The site on this target, a Geofilum sensor of an ECF-type sigma factor, poses a problem of mixed chemistry. Its helices display leucines and isoleucines among many lysines and arginines, with acidic residues close by. A binder must cover the nonpolar surface without stranding those charges, and the starting design is a strongly acidic 77-residue minibinder.

Target: MNRFITILLLSVLTQLMIAQDDRSKHDKIEQLKAQKVAFLTEKIGLSSADAQIFWPVYNQYAEKKDSLGEARWRERNQLKEDFDQLSAVEKEKSIDKQIQLKWEEEKMEYDYHKKFKKILSIDQVIKLYDAEHEFKMRLIRQIREIKAEHSGDKGHNRTS

Starting binder: DEAEELLEEFLDNYDYGGDEYVALLMSALEEGLTVEEFADELSSSLSSSGDDDNADDIIEELLEIYEALEEEEEEEE

Here is the predicted structure of the unmutated complex.
């Protein structure tokens, strides 16, 4: 009886720990998305009303860009890994698809550039592209600052 | 700076989807995970998010970044 109750409690505790871990990761991702939204909104100089129009379009652009980039990267890696096992027809199909995906990415970027010009002034479009680069550099700096801040607490990690 | 170069290259390849990978990296740094513990975290997180054909390469790249950050700490004295 008590062992059955103990097993049930351990199972519930395990499920709670898994749910906590997943939520913590979700919260961190949402925090990073919020940082990007706030940074770009400020750098572009978006009013609250303009931000409501811009962000759905930007998010759609970003998802499509990443999807095409990931598809092209995956196709390249799969050809590299399987090269000796693929037929000439399969190799041709793979490289043709890689080139087509590259062209589709460039076309998609140009199409969204036209959409951004309909929502933003040209000065704001330029600031958008500059801010995207700056945010990437800011993320790199933030990662290195996290490491530097925790290095003092990590001195004991070298004792083993 | 090897860590900065690896980070920049990684972020160039994963513009939108990189938020998940960056979050995992930042969490590992904040928690003080060893390289081995981070490898376990990455394998668990990327496997549960779907069967990604690129998962092993992504894990290797993130581990290279993590190792480079650890080496910078030791060089700094």
């Amino acid at each position: 009886m008590n062992r059955f109750i103990t097993i049930l409690l351990l199972s519930v505790l395990t499920q709670l720990m898994i749910a906590q871990d997943d939520r913590s990761k979700h919260d961190k991702i949402e925090q990073l998305k919020a940082q990007k939204v706030a940074f770009l909104t400020e750098k572009i100089g978006l009013s609250s009303a303009d931000a409501q129009i811009f962000w759905p379009v930007y998010n759609q652009y970003a998802e499509k860009k990443d999807s095409l980039g990931e598809a092209r990267w995956r196709e390249r890696n799969q050809l590299k890994e399987d090269f000796d096992q693929l037929s000439a027809v399969e190799k041709e199909k793979s490289i043709d698809k890689q080139i087509q995906l590259k062209w589709e990415e460039e076309k998609m970027e140009y199409d969204y550039h036209k959409k951004f010009k309909k929502i933003l002034s040209i000065d704001q479009v330029i600031k958008l592209y500059d801010a995207e680069h700056e945010f990437k550099m800011r993320l790199i700096r933030q990662i290195r600052e996290i490491k530097a801040e925790h290095s003092g607490d990590k001195g004991h990690n070298r004792t083993s | 700076d090897e860590a900065e170069e690896l980070l920049e290259e990684f972020l160039d390849n994963y513009d939108y989807g990189g938020d998940e990978y960056v979050a995992l990296l930042m969490s590992a740094l904040e928690e003080g995970l060893t390289v081995e513990e981070f490898a376990d975290e990455l394998s668990s997180s990327l496997s549960s998010s779907g069967d990604d054909d690129n998962a092993d390469d992504i894990i290797e790249e993130l581990l290279e970044i993590y190792e480079a950050l650890e080496e910078e700490e030791e060089e700094e004295e």

Nothing here is measured: every structure and effect is a computed prediction. Each variant is built on the parent, the best design so far, and compared with it. Substitutions always belong to the binder.

## Variant 1: Y16S+D57E

The Y16S+D57E substitutions are predicted to be neutral for affinity. Serine keeps the tyrosine's contact with target A62 and its backbone hydrogen bond to D66, suggesting that the ring is dispensable. E57 still lies against target W73 and avoids the aspartate's approach to the like-charged E81. The parent stays.

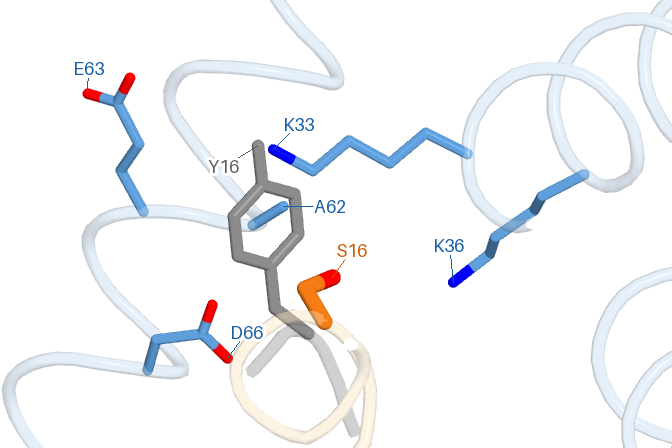
Y16S with target K33, K36, A62, E63 and D66; in close-ups the old side chain is gray, the new one orange and the target's residues blue. Throughout, dashed lines are the polar contacts of just the one model drawn; a bond that most other predictions lack is treated as absent in the text.

## Variant 2: Y16E+D57S

Predicted binding by the Y16E+D57S variant surpasses the parent's. E16 leaves target A62 but keeps the backbone bond to D66. S57 moves from target W73 to N77 and removes a negative charge near E81, while binder N54 gains a hydrogen bond to target E70. Relieved repulsion may help, but variant 1 also relieved it without benefit. Both substitutions are carried forward.

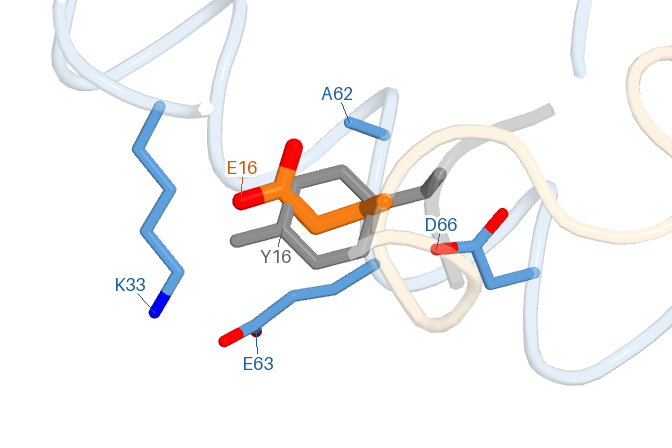
Y16E with target K33, A62, E63 and D66.

## Variant 3: E16Y+S57D+I58L

In silico, the E16Y+S57D+I58L variant's affinity declines. The restored tyrosine touches target A62, this time without the backbone bond to D66. D57 gains a salt bridge to target R74, and L58, like the isoleucine, only grazes W73. The new ion pair apparently cannot compensate for undoing the previous step.

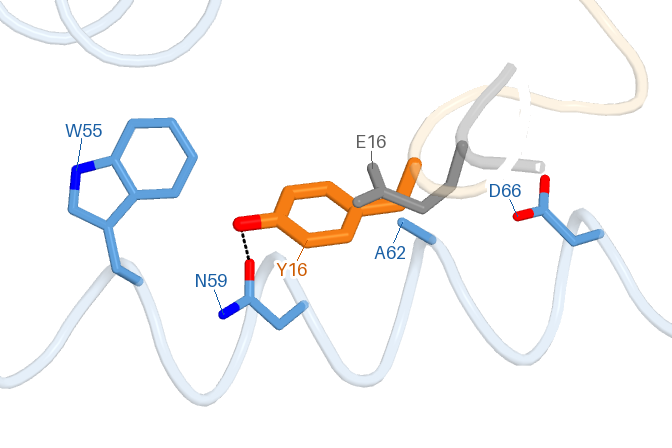
E16Y with target W55, N59, A62 and D66.

## Variant 4: Y14F+S57V+L69E

Carrying Y14F+S57V+L69E, the binder is expected to be much weaker. F14 keeps target E70 but loses W73, which V57 now touches, and E69 pairs with target K147. The binder shifts, parting L11 from target L139, and V22 and M26 from target L32. Losing this nonpolar packing plausibly outweighs the added salt bridge.

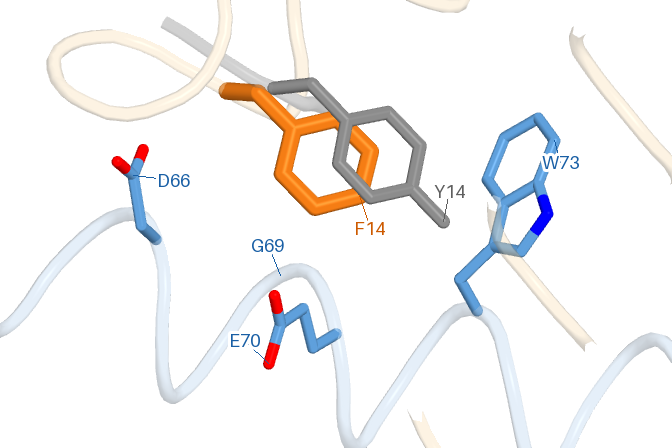
Y14F with target D66, G69, E70 and W73.

## Variant 5: E4K+E30S

The computed effect of E4K+E30S on binding is negative. S30 retains a backbone bond to target H150 but loses the glutamate's packing there and its salt bridge to K28. K4 brings a positive charge near target R144. Both changes plausibly worsen the match to this basic surface.

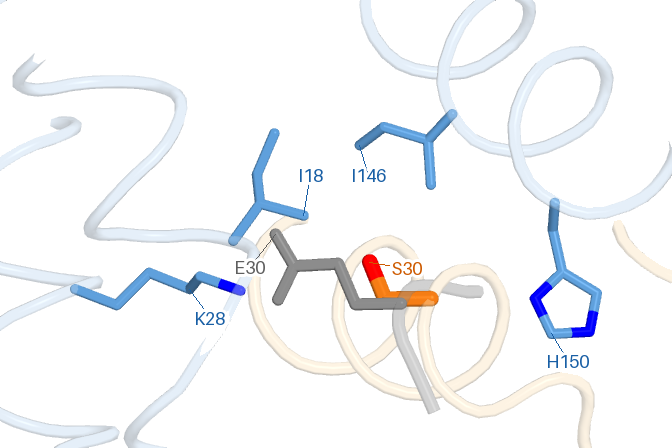
E30S with target I18, K28, I146 and H150.

## Variant 6: L7F+E73A

For L7F+E73A, the predicted verdict is strongly unfavorable. F7 adds target L139 to the leucine's partners, I140 and I143, while neighboring L11 loses I140. Alanine gives up E73's salt bridge to target K147 and hydrogen bond to S151, and binder E72 separates from target R144. The polar losses may dominate, though the ring could also crowd its neighbors.

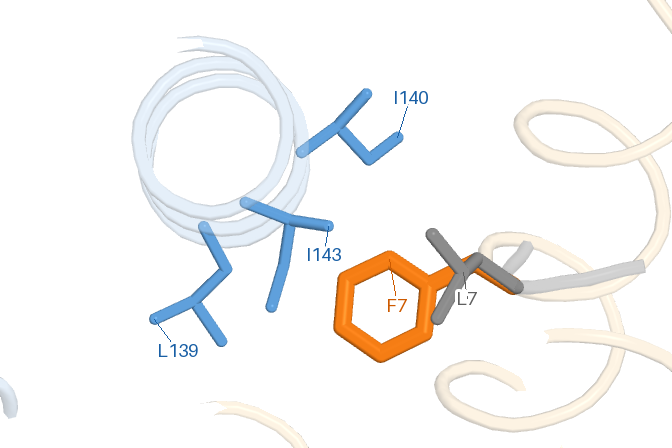
L7F with target L139, I140 and I143.

## Variant 7: E4D+E8M

The E4D+E8M substitutions enhance predicted affinity. Where E4 only brushed the target, D4 forms a salt bridge with R144. E8 touched only target M137, whereas M8 spreads over K136, M137 and I140. A flexible, uncharged side chain should suit this patch, since even a lysine offers a nonpolar stem. Either change could be responsible, and both enter the parent.

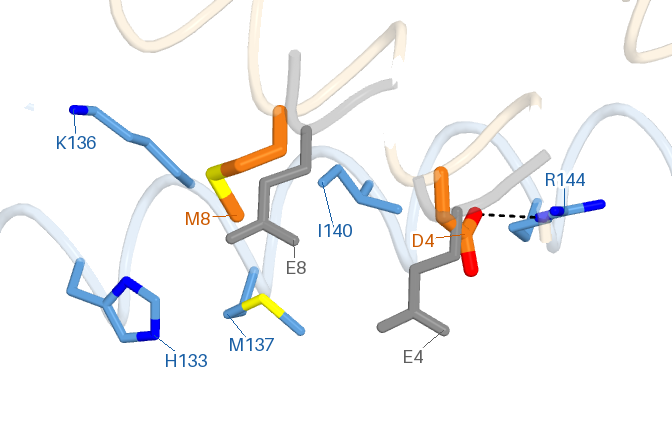
E8M and E4D with target H133, K136, M137, I140 and R144.

## Variant 8: M26Y+S57E+E73K

Modelled binding by the M26Y+S57E+E73K variant trails far behind the parent's. Y26 hydrogen-bonds to target Q142 and the L139 backbone but loses the methionine's contact with L32. E57 pairs with target R76, while K73 forfeits the salt bridge to K147. Binder D15 and E16 also lose their backbone bonds to target D66. The new polar contacts seem a poor exchange.

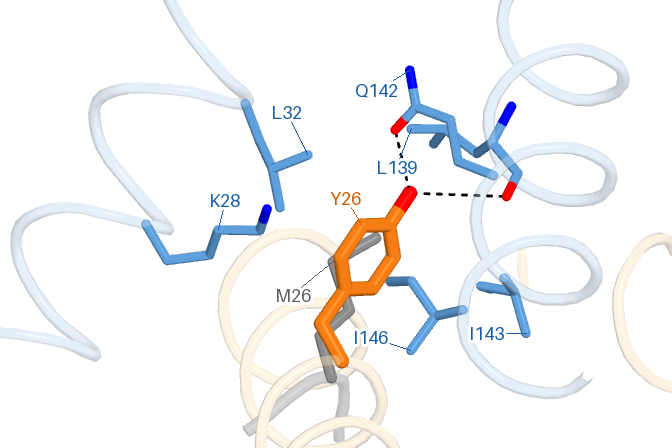
M26Y with target K28, L32, L139, Q142, I143 and I146.

## Variant 9: V22F+L25P+S27G

In silico, the V22F+L25P+S27G variant's affinity falls sharply. No reliable bound arrangement emerges, so its contacts cannot be read. In the parent, V22 meets target L32 and L25 meets I143, while S27 skims K25 and K28. Proline and glycine both tend to destabilize helices and may disrupt this one, and phenylalanine may be too bulky.

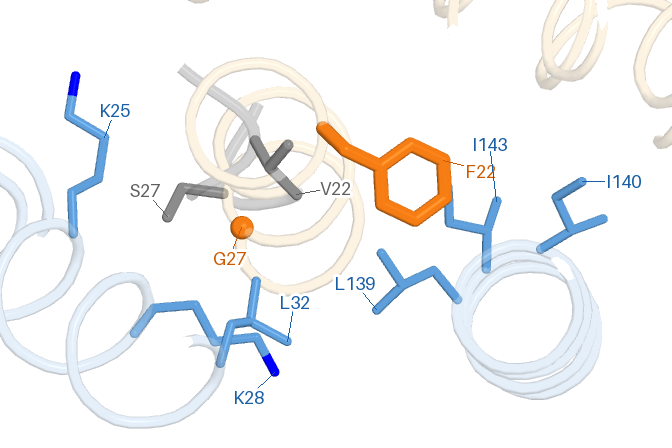
V22F and S27G with target K25, K28, L32, L139, I140 and I143.

## Variant 10: L11I+E20K+E30D

With L11I+E20K+E30D, the binder is probably weaker. I11 holds target K136 and L139 but loses I140, and K20 touches I29 as the glutamate did. D30 keeps its charge yet loses the salt bridge to target K28. Serine lost that bridge too, suggesting that position 30 needs glutamate's reach.

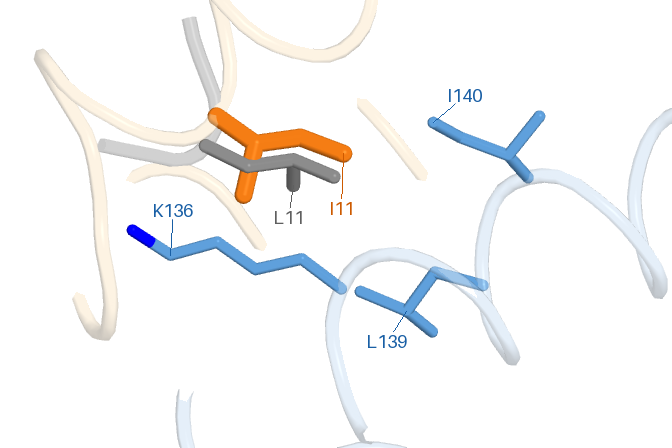
L11I with target K136, L139 and I140.

## Variant 11: L29I+E61Q+E72D

The predicted effect of L29I+E61Q+E72D is neutral. I29 adds target I146 to the leucine's contact with K147, Q61 stays on W73, and D72 still pairs with R144. Binder D1 gains a salt bridge to target R144 as binder E73 loses its own to K147. These conservative changes seem to balance, and the parent is kept.

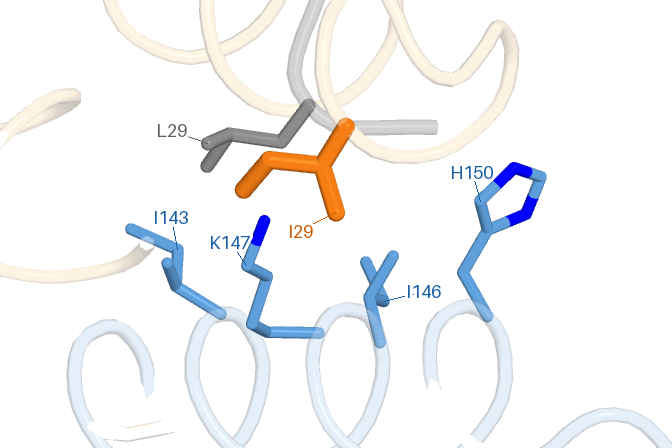
L29I with target I143, I146, K147 and H150.

## Variant 12: D4E+Y21F+M26F

For D4E+Y21F+M26F, the computed verdict is strongly unfavorable. E4 keeps the salt bridge to target R144, and position 21 has no lasting target contact with either ring. F26 gains target L139 but loses K28 and L32, and binder L25 leaves target I143. Both aromatic replacements of M26 accompany large declines, so methionine's flexibility probably matters, although neither is tested alone.

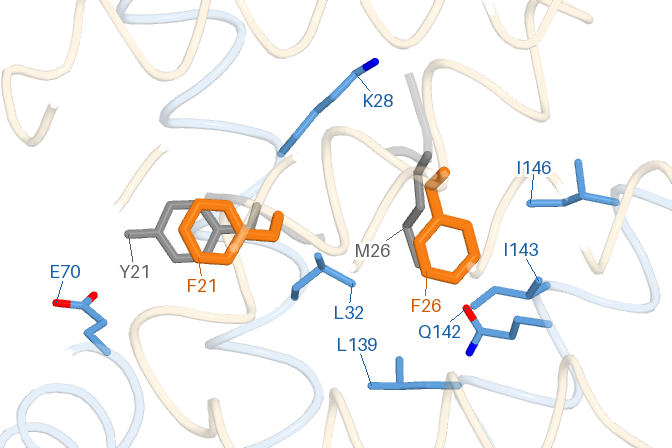
M26F and Y21F with target K28, L32, E70, L139, Q142, I143 and I146.

## Variant 13: L25F+E31D+L69I

The L25F+E31D+L69I substitutions reduce predicted affinity. F25 retains target I143, D31 withdraws from the like-charged D21, and I69 settles against K147, which the leucine only grazed. Binder L29 moves from target K147 to I143 and I146. These contacts do not clearly explain the decline.

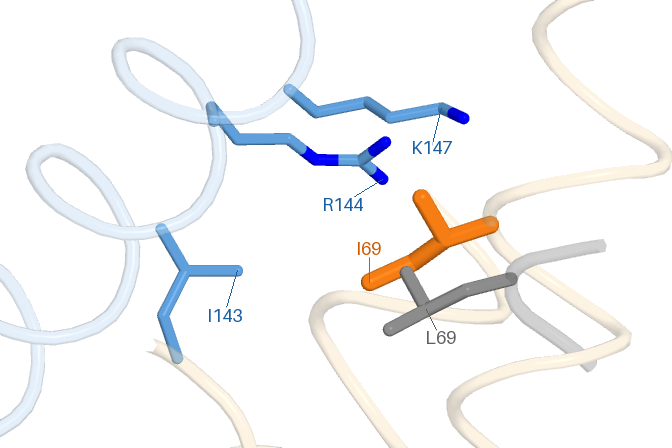
L69I with target I143, R144 and K147.

## Variant 14: E16Y+L29A+E61Q

Computed binding by the E16Y+L29A+E61Q variant trails the parent's. As in variant 3, Y16 keeps target A62 but lacks the backbone bond to D66. A29 touches target I146 and K147 with less bulk than leucine, and binder L25 loses target I143. Q61 remains on target W73 and already appeared in a neutral variant, making the other two substitutions likelier causes.

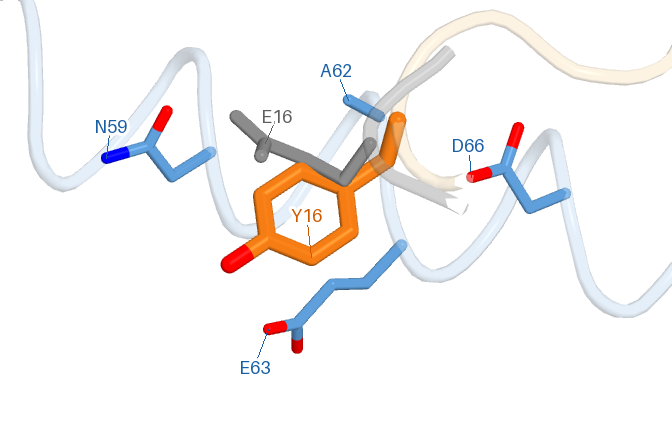
E16Y with target N59, A62, E63 and D66.

## Variant 15: D15G+S45T

In silico, the D15G+S45T variant's affinity is on par with the parent's. Glycine preserves the backbone bond to target D66, which needs no side chain, and removes a negative charge near E132. That relief may be offset by glycine's greater flexibility. Neither residue at position 45 holds a lasting target contact here. The parent is unchanged.

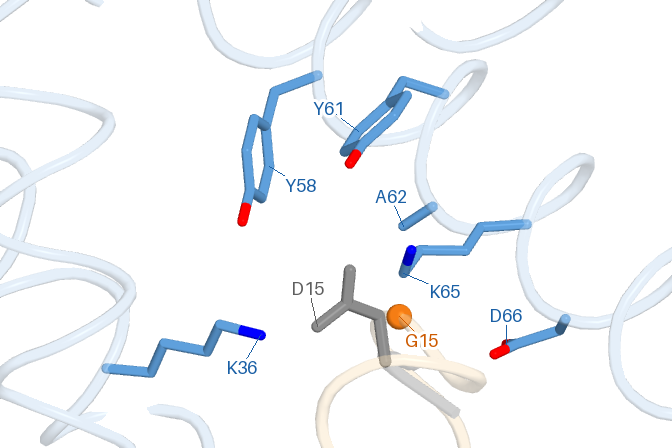
D15G with target K36, Y58, Y61, A62, K65 and D66.

## Variant 16: Y21I+E41K+E76D

Carrying Y21I+E41K+E76D, the binder is predicted to be weaker. Positions 21 and 76 stay clear of the target. The charge reversal at 41 removes a salt bridge to target K25, and binder E70 loses another to target K147. Those losses are a plausible cause, though replacing Y21 could also disturb the binder's own packing.

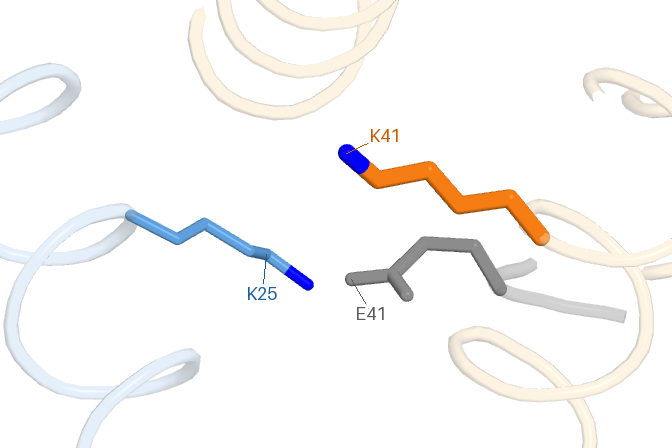
E41K with target K25.

## Variant 17: L29F+N54S

The modelled effect of L29F+N54S is negative. F29 keeps target K147 and reaches I143, while S54 keeps its hydrogen bond to target E70 and adds one to R74. However, binder L25 loses I143, and binder E70 and E73 both lose salt bridges to K147. The larger ring may displace its neighbors.

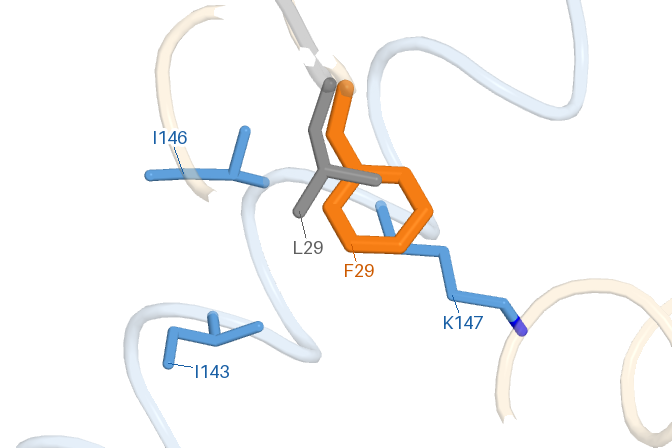
L29F with target I143, I146 and K147.

## Variant 18: N13T+G17K+S47E

For N13T+G17K+S47E, the predicted verdict is favorable. T13 trades a hydrogen bond to target R72 for contact with G69. K17 keeps the glycine's backbone bond to target D66, lies along D66 and E70, and forms a salt bridge with E70. Position 47 stays off the interface. A positive charge on this acidic patch plausibly helps, even though binder V22 and M26 slip off target L32. All three substitutions are carried forward.

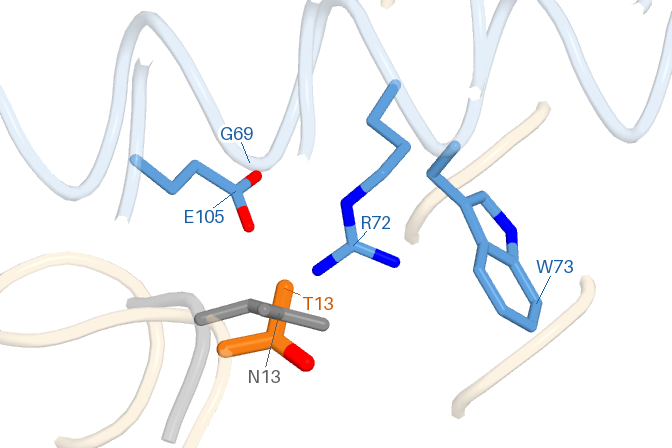
N13T with target G69, R72, W73 and E105.

## Variant 19: D1S+S27V+E61R

The D1S+S27V+E61R substitutions enhance predicted affinity. S1 hydrogen-bonds to target R144, which the aspartate hardly reached. V27 rests against target K25 and K28, probably on their nonpolar stems, where serine had no lasting contact. R61 stays on target W73, and arginine can stack well against an aromatic ring. Binder M26 also regains target L32. The three are retained together, their separate contributions unresolved.

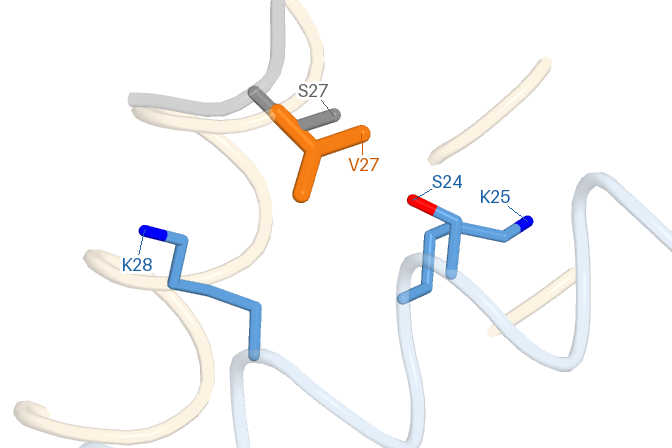
S27V with target S24, K25 and K28.

## What the target asks of a binder

Variant 19 is the best design overall, with a confidently modelled interface and much stronger predicted binding than the starting design. It carries D1S+E4D+E8M+N13T+Y16E+G17K+S27V+S47E+D57S+E61R.

Final binder: SEADELLMEFLDTYDEKGDEYVALLMVALEEGLTVEEFADELSSSLESSGDDDNADSIIERLLEIYEALEEEEEEEE

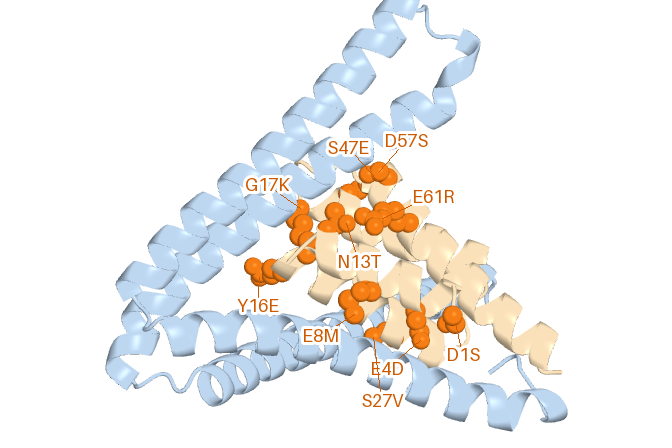
The final complex, with the target pale blue, the binder pale orange and side chains that differ from the start shown as orange spheres.

Because substitutions always come in groups, each preference is an inference. The predictions favor a nonpolar center of aliphatic side chains: binder L7, M8, L11 and L25 against the target stretch from K136 to I143, and flexible M26 spanning target L32 and the L139 to I146 surface. Leucine or isoleucine suits position 29, and valine suits 27, beside target lysines.

Around this center, they favor charges matched to local partners. Binder D4 and E72 pair with target R144, E30 with K28, E41 with K25, and E73 with K147 and K154. Binder residues 15 to 17 hold target D66 through their backbone, with glutamate at 16 pairing with target K33 and lysine at 17 beside the acidic patch. Serine at 57 and arginine at 61 are the favored combination near target N77 and W73.

The predictions argue against aromatic rings at binder positions 7, 22, 25, 26 and 29, against proline or glycine amid the helix bearing M26, and against shortening E30 or removing the negative charge at 4, 30, 41 or 73. They favor a new salt bridge or hydrogen bond mainly when the surrounding network of contacts survives.